Scientist: This site on gacQ, a Rho GTPase-activating protein, mixes charged side chains with exposed hydrophobic ones, so a binder must replace the water around them with suitable partners. Our binder is a nanobody, numbered sequentially along its chain, with binding loops CDR1 to CDR3.

The target is: GSLPFLFEEELPTILVQTIDYLQLFGLQTPGIFRENGSLASIQSYRSLYDNDKPVNFPPHEAHVVASLLKAYLRELKVPLCTFEHYDMFIACESIADEKVKVELLKKVIAHLPPFNRKVMKYIFSFLQKVVENSNVNKMTPDALSIVFLPTILRPQANTDLEILQFTVEDSKSTKTLMSSILLNYDEIF

The starting nanobody is: EVQLVESGGGLVQPGGSLRLSCAASGFNIESDYAISWVRRAPGKGEELVARIYPYSGSTSYADSVKGRFTISADISKNTAYLQMNSLRVEDTAVYYCARGYDYTYGDSWGYTFDYWGQGTLVTVSS

Here is the predicted structure of the unmutated complex.
């Protein structure tokens, strides 16, 4: 694949273009990030990006664009939250005191590579807008925690089956992690 | 407390029909999650049979049941249903109702489930 590591100093084109589109056409879309777009369409756009071809998203493709963004993040060779910090993020969920949990999350995020933290800040700024429109799009912080968190946080595993198994098990243990980050964005970033 | 309570299982002859119910409490099925039916046959793993997002009416089915099973939801009763027609011996399984979401992970499409019912046994036998 041609979706490489996050080693660049500027935000990746696919990240900017998908988020720009979703800010215009996705915030009012029921089930955004929860419902999958057409796999054929996602693969077609992925091919265009892989070959450095121009990409223009027509109106009414919000589910496809959201799926493409998730696929981009999921396919990073090293996930946005990194393998090294995985256990620390998982540990934050077990902290009952929200103030203490947020302070630990801030520290863990501060220890990410600087570019990863920049990308997280950018993505979570956008996700706040999704949550602000949850009365229409139905995507609460808890819903996003279930469907979006696996695209940025995963353990190191050798097979897709192991990854799916870890995701299922860890979903039960990370139900509020994204909510804590989203609701405390200004303090954390 | 989130609960999912299945009912409607039983013994039926091949070619027969059953309707399973999944009564949800502790959350509104319209506004939060997909409702799925997952079955586990003796000696086999779990199979996702059918899924519905009640807020949009979006549904999907395993190839093994397409054309025979129909998932639906009654939002006013906070209940999902699985209508099973033209039942076969290989449909014999414990059927679980589960709450969750779709996700895409690498080249894989999967489901994450956070609450499960206790299951209802369906036996298809001549």
């Amino acid at each position: 694949g041609s979706l490489p590591f996050l080693f660049e100093e500027e935000l990746p084109t696919i990240l900017v273009q998908t988020i720009d589109y979703l800010q215009l056409f996705g915030l009012q879309t029921p089930g955004i990030f929860r419902e999958n777009g057409s796999l054929a369409s996602i693969q077609s756009y992925r091919s265009l990006y892989d070959n450095d071809k121009p990409v223009n998203f027509p109106p009414h493709e919000a589910h496809v664009v959201a799926s493409l963004l998730k696929a981009y993040l999921r396919e990073l060779k090293v996930p946005l939250c990194t393998f090294e910090h995985y256990d620390m993020f998982i540990a934050c969920e077990s902290i009952a005191d929200e103030k203490v949990k947020v302070e630990l999350l801030k520290k863990v995020i501060a220890h990410l590579p600087p570019f990863n933290r920049k990308v997280m800040k950018y993505i979570f700024s956008f996700l706040q807008k999704v949550v602000e429109n949850s009365n229409v799009n139905k995507m609460t912080p808890d819903a996003l925690s279930i469907v979006f968190l696996p695209t940025i946080l995963r353990p190191q595993a050798n097979t897709d089956l192991e990854i799916l198994q870890f995701t299922v098990e860890d979903s039960k243990s990370t139900k509020t992690l994204m909510s804590s980050i989203l609701l405390n964005y200004d303090e954390i970033f | 407390e989130v609960q999912l309570v299945e009912s409607g299982g039983g013994l039926v002859q091949p070619g027969g029909s059953l309707r399973l119910s999944c009564a949800a409490s502790g959350f509104n099925i319209e506004s939060d999650y997909a409702i799925s039916w997952v079955r586990r046959a003796p000696g086999k793993g779990e199979e996702l049979v059918a899924r519905i997002y009640p807020y949009s009416g979006s549904t999907s089915y395993a190839d093994s049941v397409k054309g025979r099973f129909t998932i639906s939801a009654d939002i006013s009763k906070n209940t999902a249903y699985l209508q099973m027609n033209s039942l076969r011996v290989e449909d014999t399984a414990v059927y679980y109702c589960a709450r969750g979401y779709d996700y895409t992970y690498g080249d894989s499409w999967g489901y994450t489930f956070d609450y499960w019912g206790q299951g209802t046994l369906v036996t298809v036998s001549s």

Colleague: Every structure and outcome here is computed; none is measured. Each variant is compared with the template, the best design so far.

Scientist: The start has no reliable pose, so its contacts are unknown. Would ordering T104->I in CDR3 give me a better binder?

Colleague: No, it is predicted to be equally poor, and it still has no clear pose.

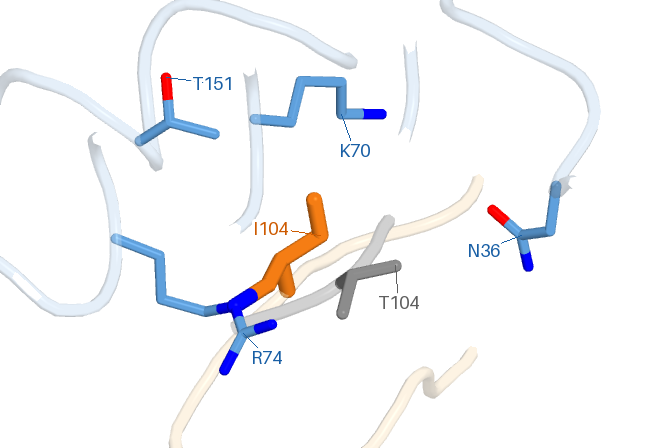
T104->I is shown with target N36, K70 and R74, the old side chain gray, the new orange and target residues blue. Each close-up shows one of several predicted models, with close polar atoms joined by dashes; only those that persist from model to model count as bonds in the text.

Scientist: Is S31->D in CDR1 with Y103->E in CDR3 likely to gain or lose affinity?

Colleague: Likely neither. The prediction stays poor and the placement uncertain.

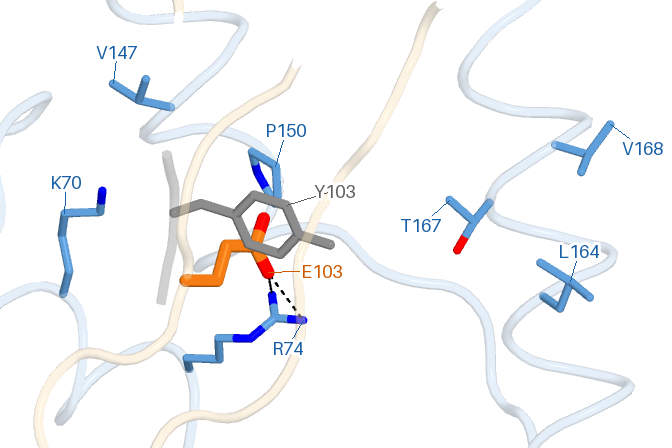
Y103->E is shown with target K70, R74 and V147.

Scientist: Does D32->S in CDR1 with Y103->E reduce binding?

Colleague: No, predicted binding stays just as poor, without dependable contacts.

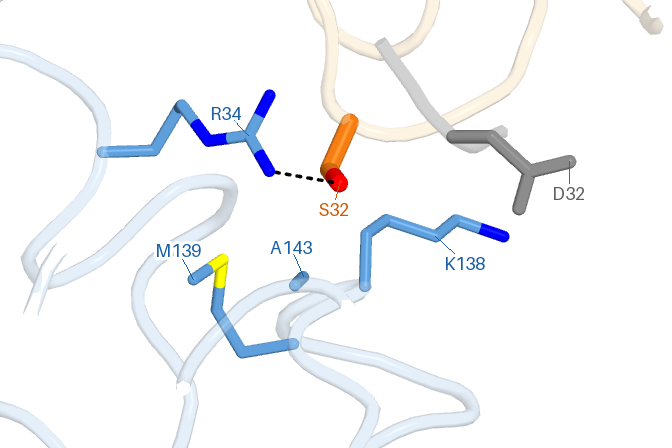
D32->S is shown with target R34 and K138.

Scientist: Does combining S31->D, D32->S and CDR2's S58->R gain or lose affinity?

Colleague: Neither, by prediction. The pose remains unresolved.

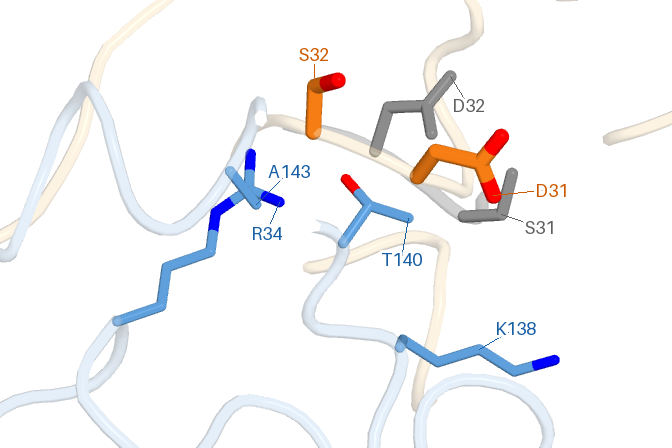
D32->S and S31->D are shown with target R34 and K138.

Scientist: Does T112->F in CDR3 weaken binding?

Colleague: No, modelled binding looks unaffected, and the start remains the template.

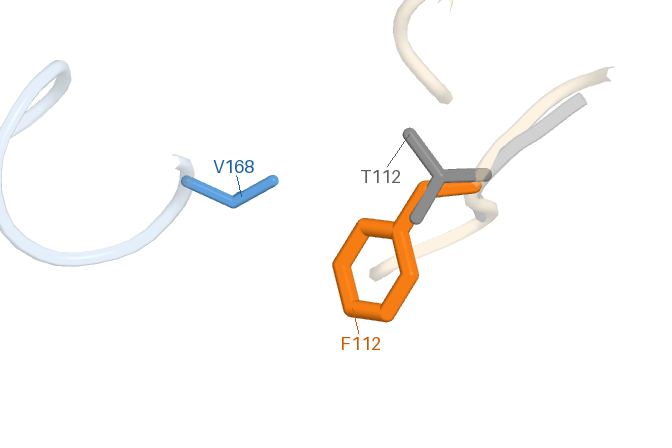
T112->F is shown with target V168, the old binder overlaid on the new pose.

Scientist: What's the verdict on D32->S, T104->I and T112->F together?

Colleague: Favorable: stronger predicted binding, making this the template. None helps in the earlier variants, so they may depend on one another, but the pose is too uncertain to explain how.

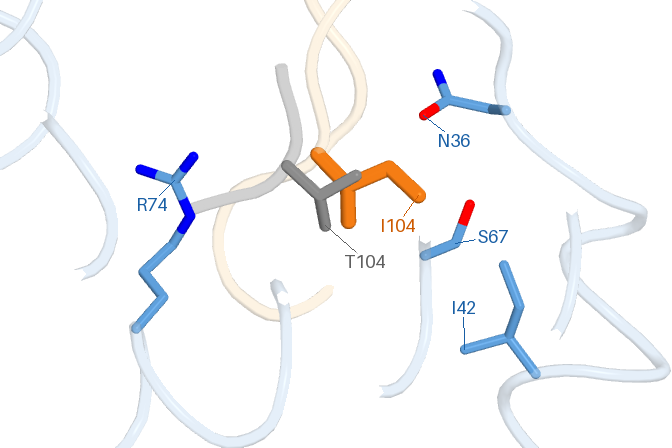
T104->I is shown with target N36, I42 and R74.

Scientist: Would ordering S31->D, S60->Y in CDR2 and Y111->S in CDR3 give me a better binder?

Colleague: No, an equivalent one is predicted, still without a trustworthy pose. The template stays.

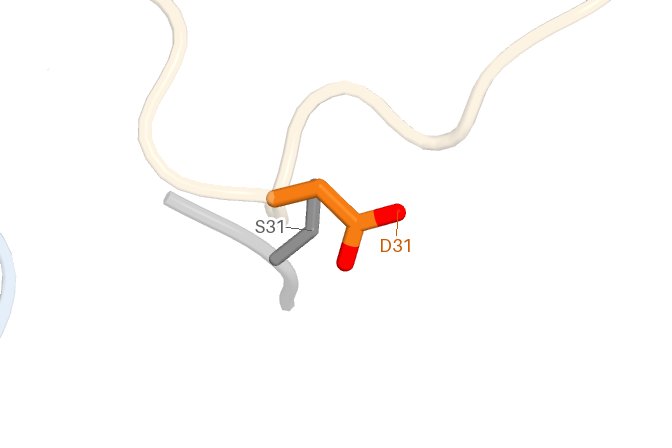
S31->D is shown, with no target residue close enough to draw.

Scientist: Assess S31->D, S60->Y and Y111->S together with S36->H in CDR1.

Colleague: That variant is predicted to gain affinity, and all four changes carry forward. A pose emerges, yet none of the four touches the target consistently. Only S36->H separates this from the previous variant, so it makes the difference in this setting, perhaps by shaping the loops.

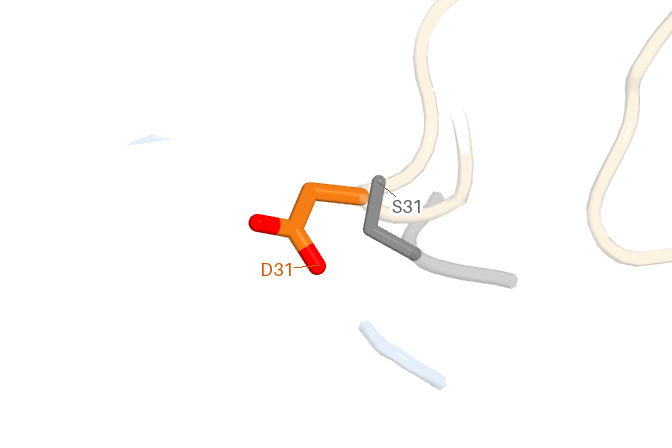
S31->D is shown without any nearby target residue.

Scientist: Binder Y55 lies against target P30, G31 and E35, hydrogen bonding to the last. Binder G106's backbone bonds to target E75, and binder F112 meets target V168. Do Y55->R, G106->W and F112->V reduce binding?

Colleague: No, predicted binding holds, and the template stays. Binder W106 nestles among target I42, R46, L68, A71, Y72 and E75, and binder V112 still meets target V168, but binder R55 retains only target P30. The pose shifts and other contacts rearrange, so gains plausibly cancel losses.

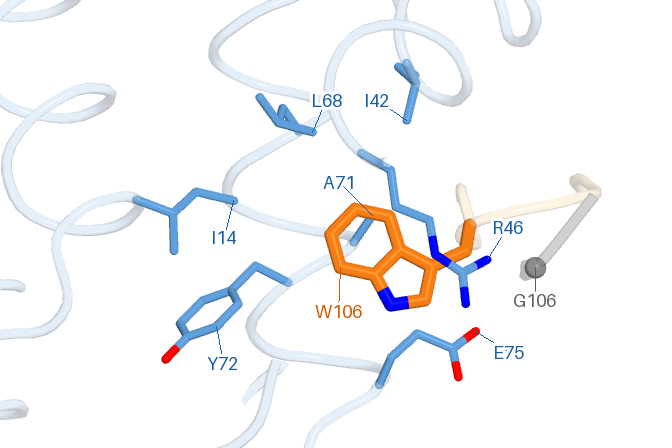
G106->W is shown with target I42, R46, Y72 and E75.

Scientist: Binder Y103 grazes target N36. Binder I104 rests against target N36 and L39, with a backbone hydrogen bond to target R74, and binder W109 also meets target L39. Do Y103->E, I104->L and W109->V gain or lose affinity?

Colleague: They gain predicted affinity, giving a new template. Binder E103 forms salt bridges with target K70 and R74, while binder L104 keeps the isoleucine's contacts and V109 has no lasting ones. Charge pairing is the likeliest reason, although it isn't isolated. Y103->E brings no benefit in the earlier variants, perhaps because it needs a loop that is already positioned.

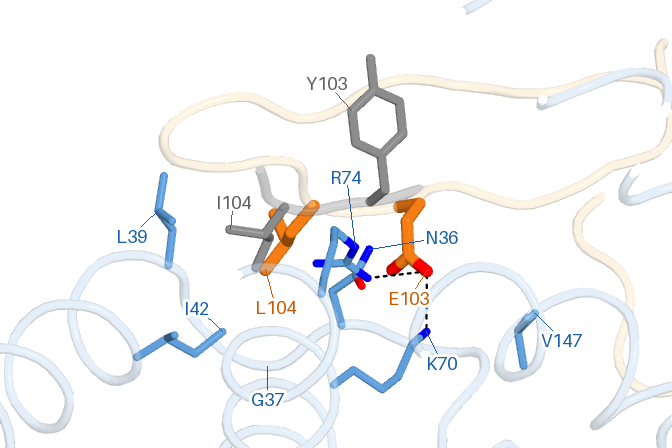
I104->L and Y103->E are shown with target N36, L39, K70 and R74.

Scientist: Binder S32 hydrogen bonds to target R34 and K138, binder Y101 lies against target R34, I146 and V147, and binder L104 contacts target N36, L39 and R74. Do S32->Q, Y101->F and L104->Q weaken binding?

Colleague: Yes, predicted binding is far weaker and the pose becomes unreliable, so the template stays. Glutamine may be too long at 32 or too polar at 104, or the tyrosine hydroxyl may matter. This variant cannot separate those explanations.

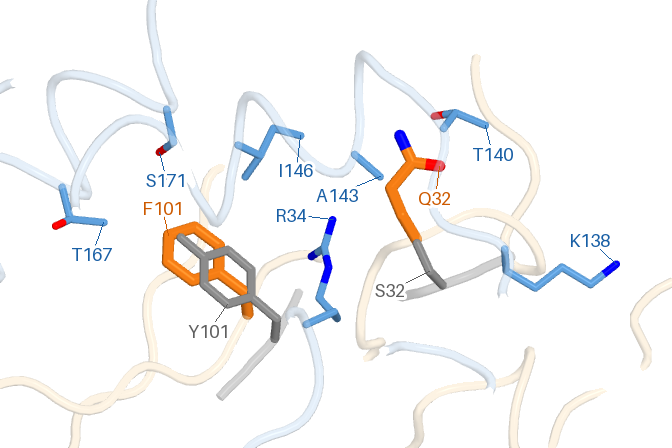
S32->Q and Y101->F are shown with target R34, K138 and I146.

Scientist: Binder L104 has those same partners, while V109, G110 and F112 currently have no stable ones. What's the verdict on L104->I, V109->T, G110->Y and F112->E?

Colleague: Favorable: stronger computed binding, and all four enter the template. Binder Y110 now leans on target L164, and binder E112 brushes target L164 and V168. Binder I104 preserves the leucine's contacts, while T109 stays free. Covering an exposed leucine with an aromatic ring may explain the gain, though the other changes could contribute.

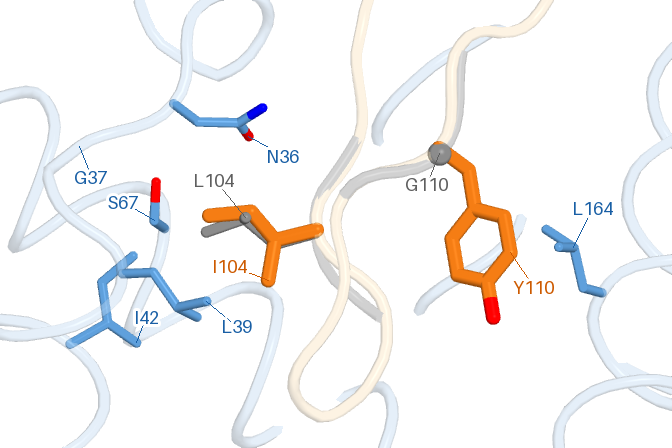
L104->I and G110->Y are shown with target N36, L39 and L164.

Scientist: Binder E112 has only that light contact, and S111 and Y115, also in CDR3, have none that persists. Would ordering S111->T, E112->L and Y115->H give me a better binder?

Colleague: No, a slightly worse one is predicted, so the template stays. Binder L112 settles against target L164, T167 and V168, while binder T111 and H115 stay free. Binder Y105 and G106 gain contacts, but Y101 loses its packing against target R34, which may offset them.

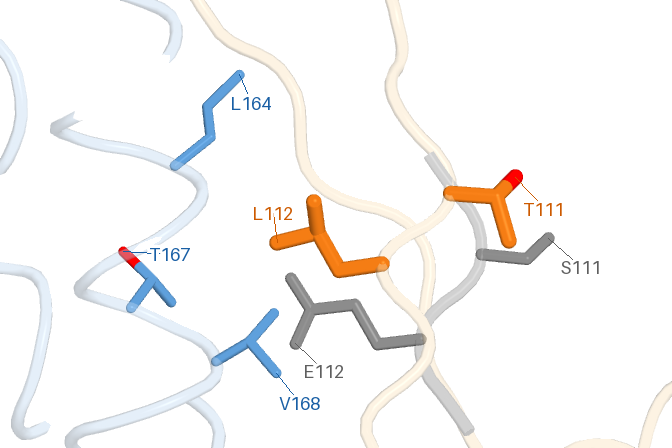
E112->L and S111->T are shown with target L164, T167 and V168.

Scientist: Binder D102 in CDR3 hydrogen bonds through its backbone to target N36. Assess D102->N with E112->L and Y115->H.

Colleague: That variant is expected to lose affinity and isn't kept. The backbone bond survives, binder L112 only skims target L164 and V168, and binder S58 gains a hydrogen bond to target E35. These contacts don't explain the loss.

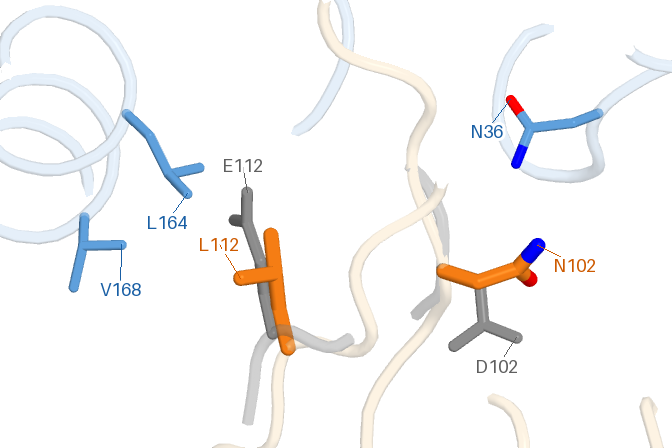
D102->N and E112->L are shown with target N36, L164 and V168.

Scientist: Binder S108 in CDR3 has no regular target partner. Does S108->R with E112->L and Y115->H reduce binding?

Colleague: No, modelled binding holds, and the template stays. Binder R108 just reaches target L39, and binder L112 sits against target L164 and V168, with no evident net benefit.

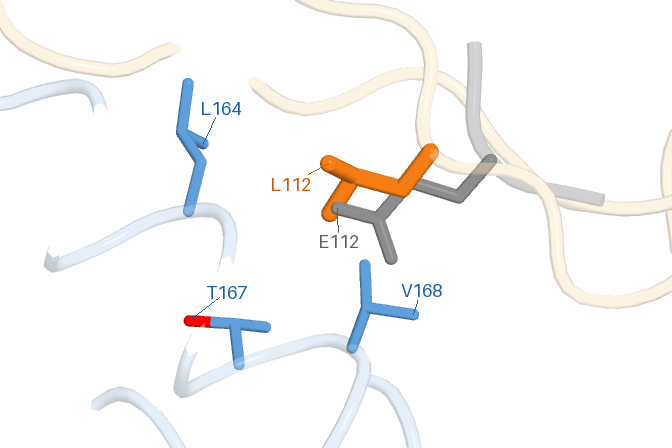
E112->L is shown with target L164, T167 and V168.

Scientist: Binder I104 contacts target N36, L39 and R74. Does I104->F with E112->L and Y115->H gain or lose affinity?

Colleague: It loses predicted affinity and isn't kept. Binder F104 retains the backbone bond and its contact with target L39, but trades target N36 for I42. The ring may fit less well than a branched aliphatic chain, though the accompanying changes could share the blame.

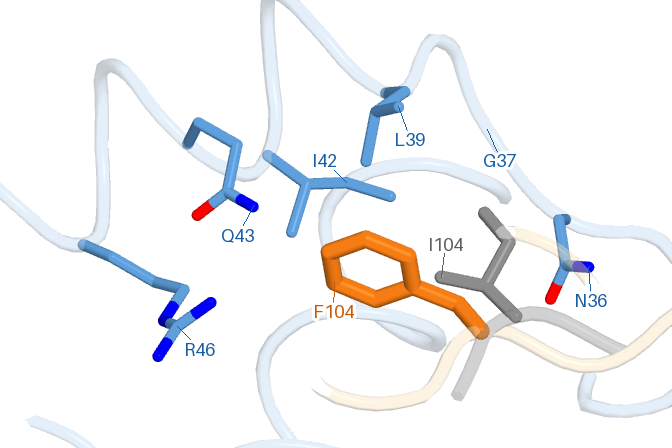
I104->F is shown with target N36, L39 and I42.

Scientist: Which design is best overall?

Colleague: The current template, predicted to bind far better than the start, with moderate confidence in its interface. It carries S31->D, D32->S, S36->H, S60->Y, Y103->E, T104->I, W109->T, G110->Y, Y111->S and T112->E.

Its sequence is: EVQLVESGGGLVQPGGSLRLSCAASGFNIEDSYAIHWVRRAPGKGEELVARIYPYSGSTYYADSVKGRFTISADISKNTAYLQMNSLRVEDTAVYYCARGYDEIYGDSTYSEFDYWGQGTLVTVSS

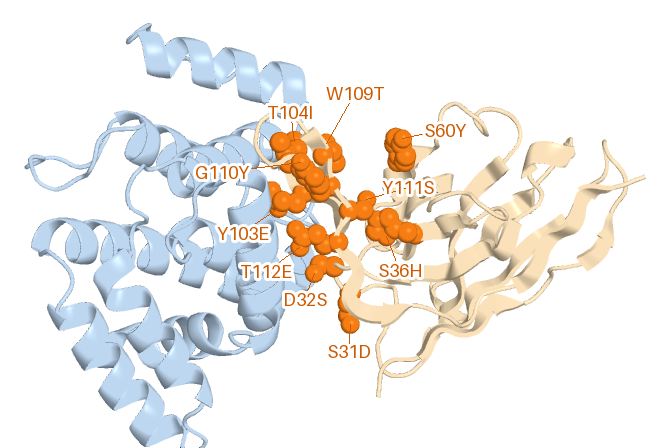
The final complex is shown with the target pale blue, the binder pale orange and changed side chains as orange spheres.

Scientist: What does this target want from a binder?

Colleague: The predictions favor a CDR3 with glutamate at 103 facing target K70 and R74, and isoleucine or leucine at 104 against target N36 and L39. Tyrosines supply broad packing surfaces: 101 on target R34, I146 and V147, 105 on target R74, and 110 on target L164.

Elsewhere, they favor a small serine at binder 32 beside target R34 and K138, and histidine at binder 36, apparently as indirect support. Binder Y53, Y55 and S56 gather around target E35, the latter two offering hydrogen bonds.

Because the losses all come from combined changes, the cautions are tentative: avoid glutamine at binder 32 or 104, phenylalanine at 101 or 104, and asparagine at 102. Variants with extra hydrophobic contact at 106 or 112 are not reliably better in these predictions.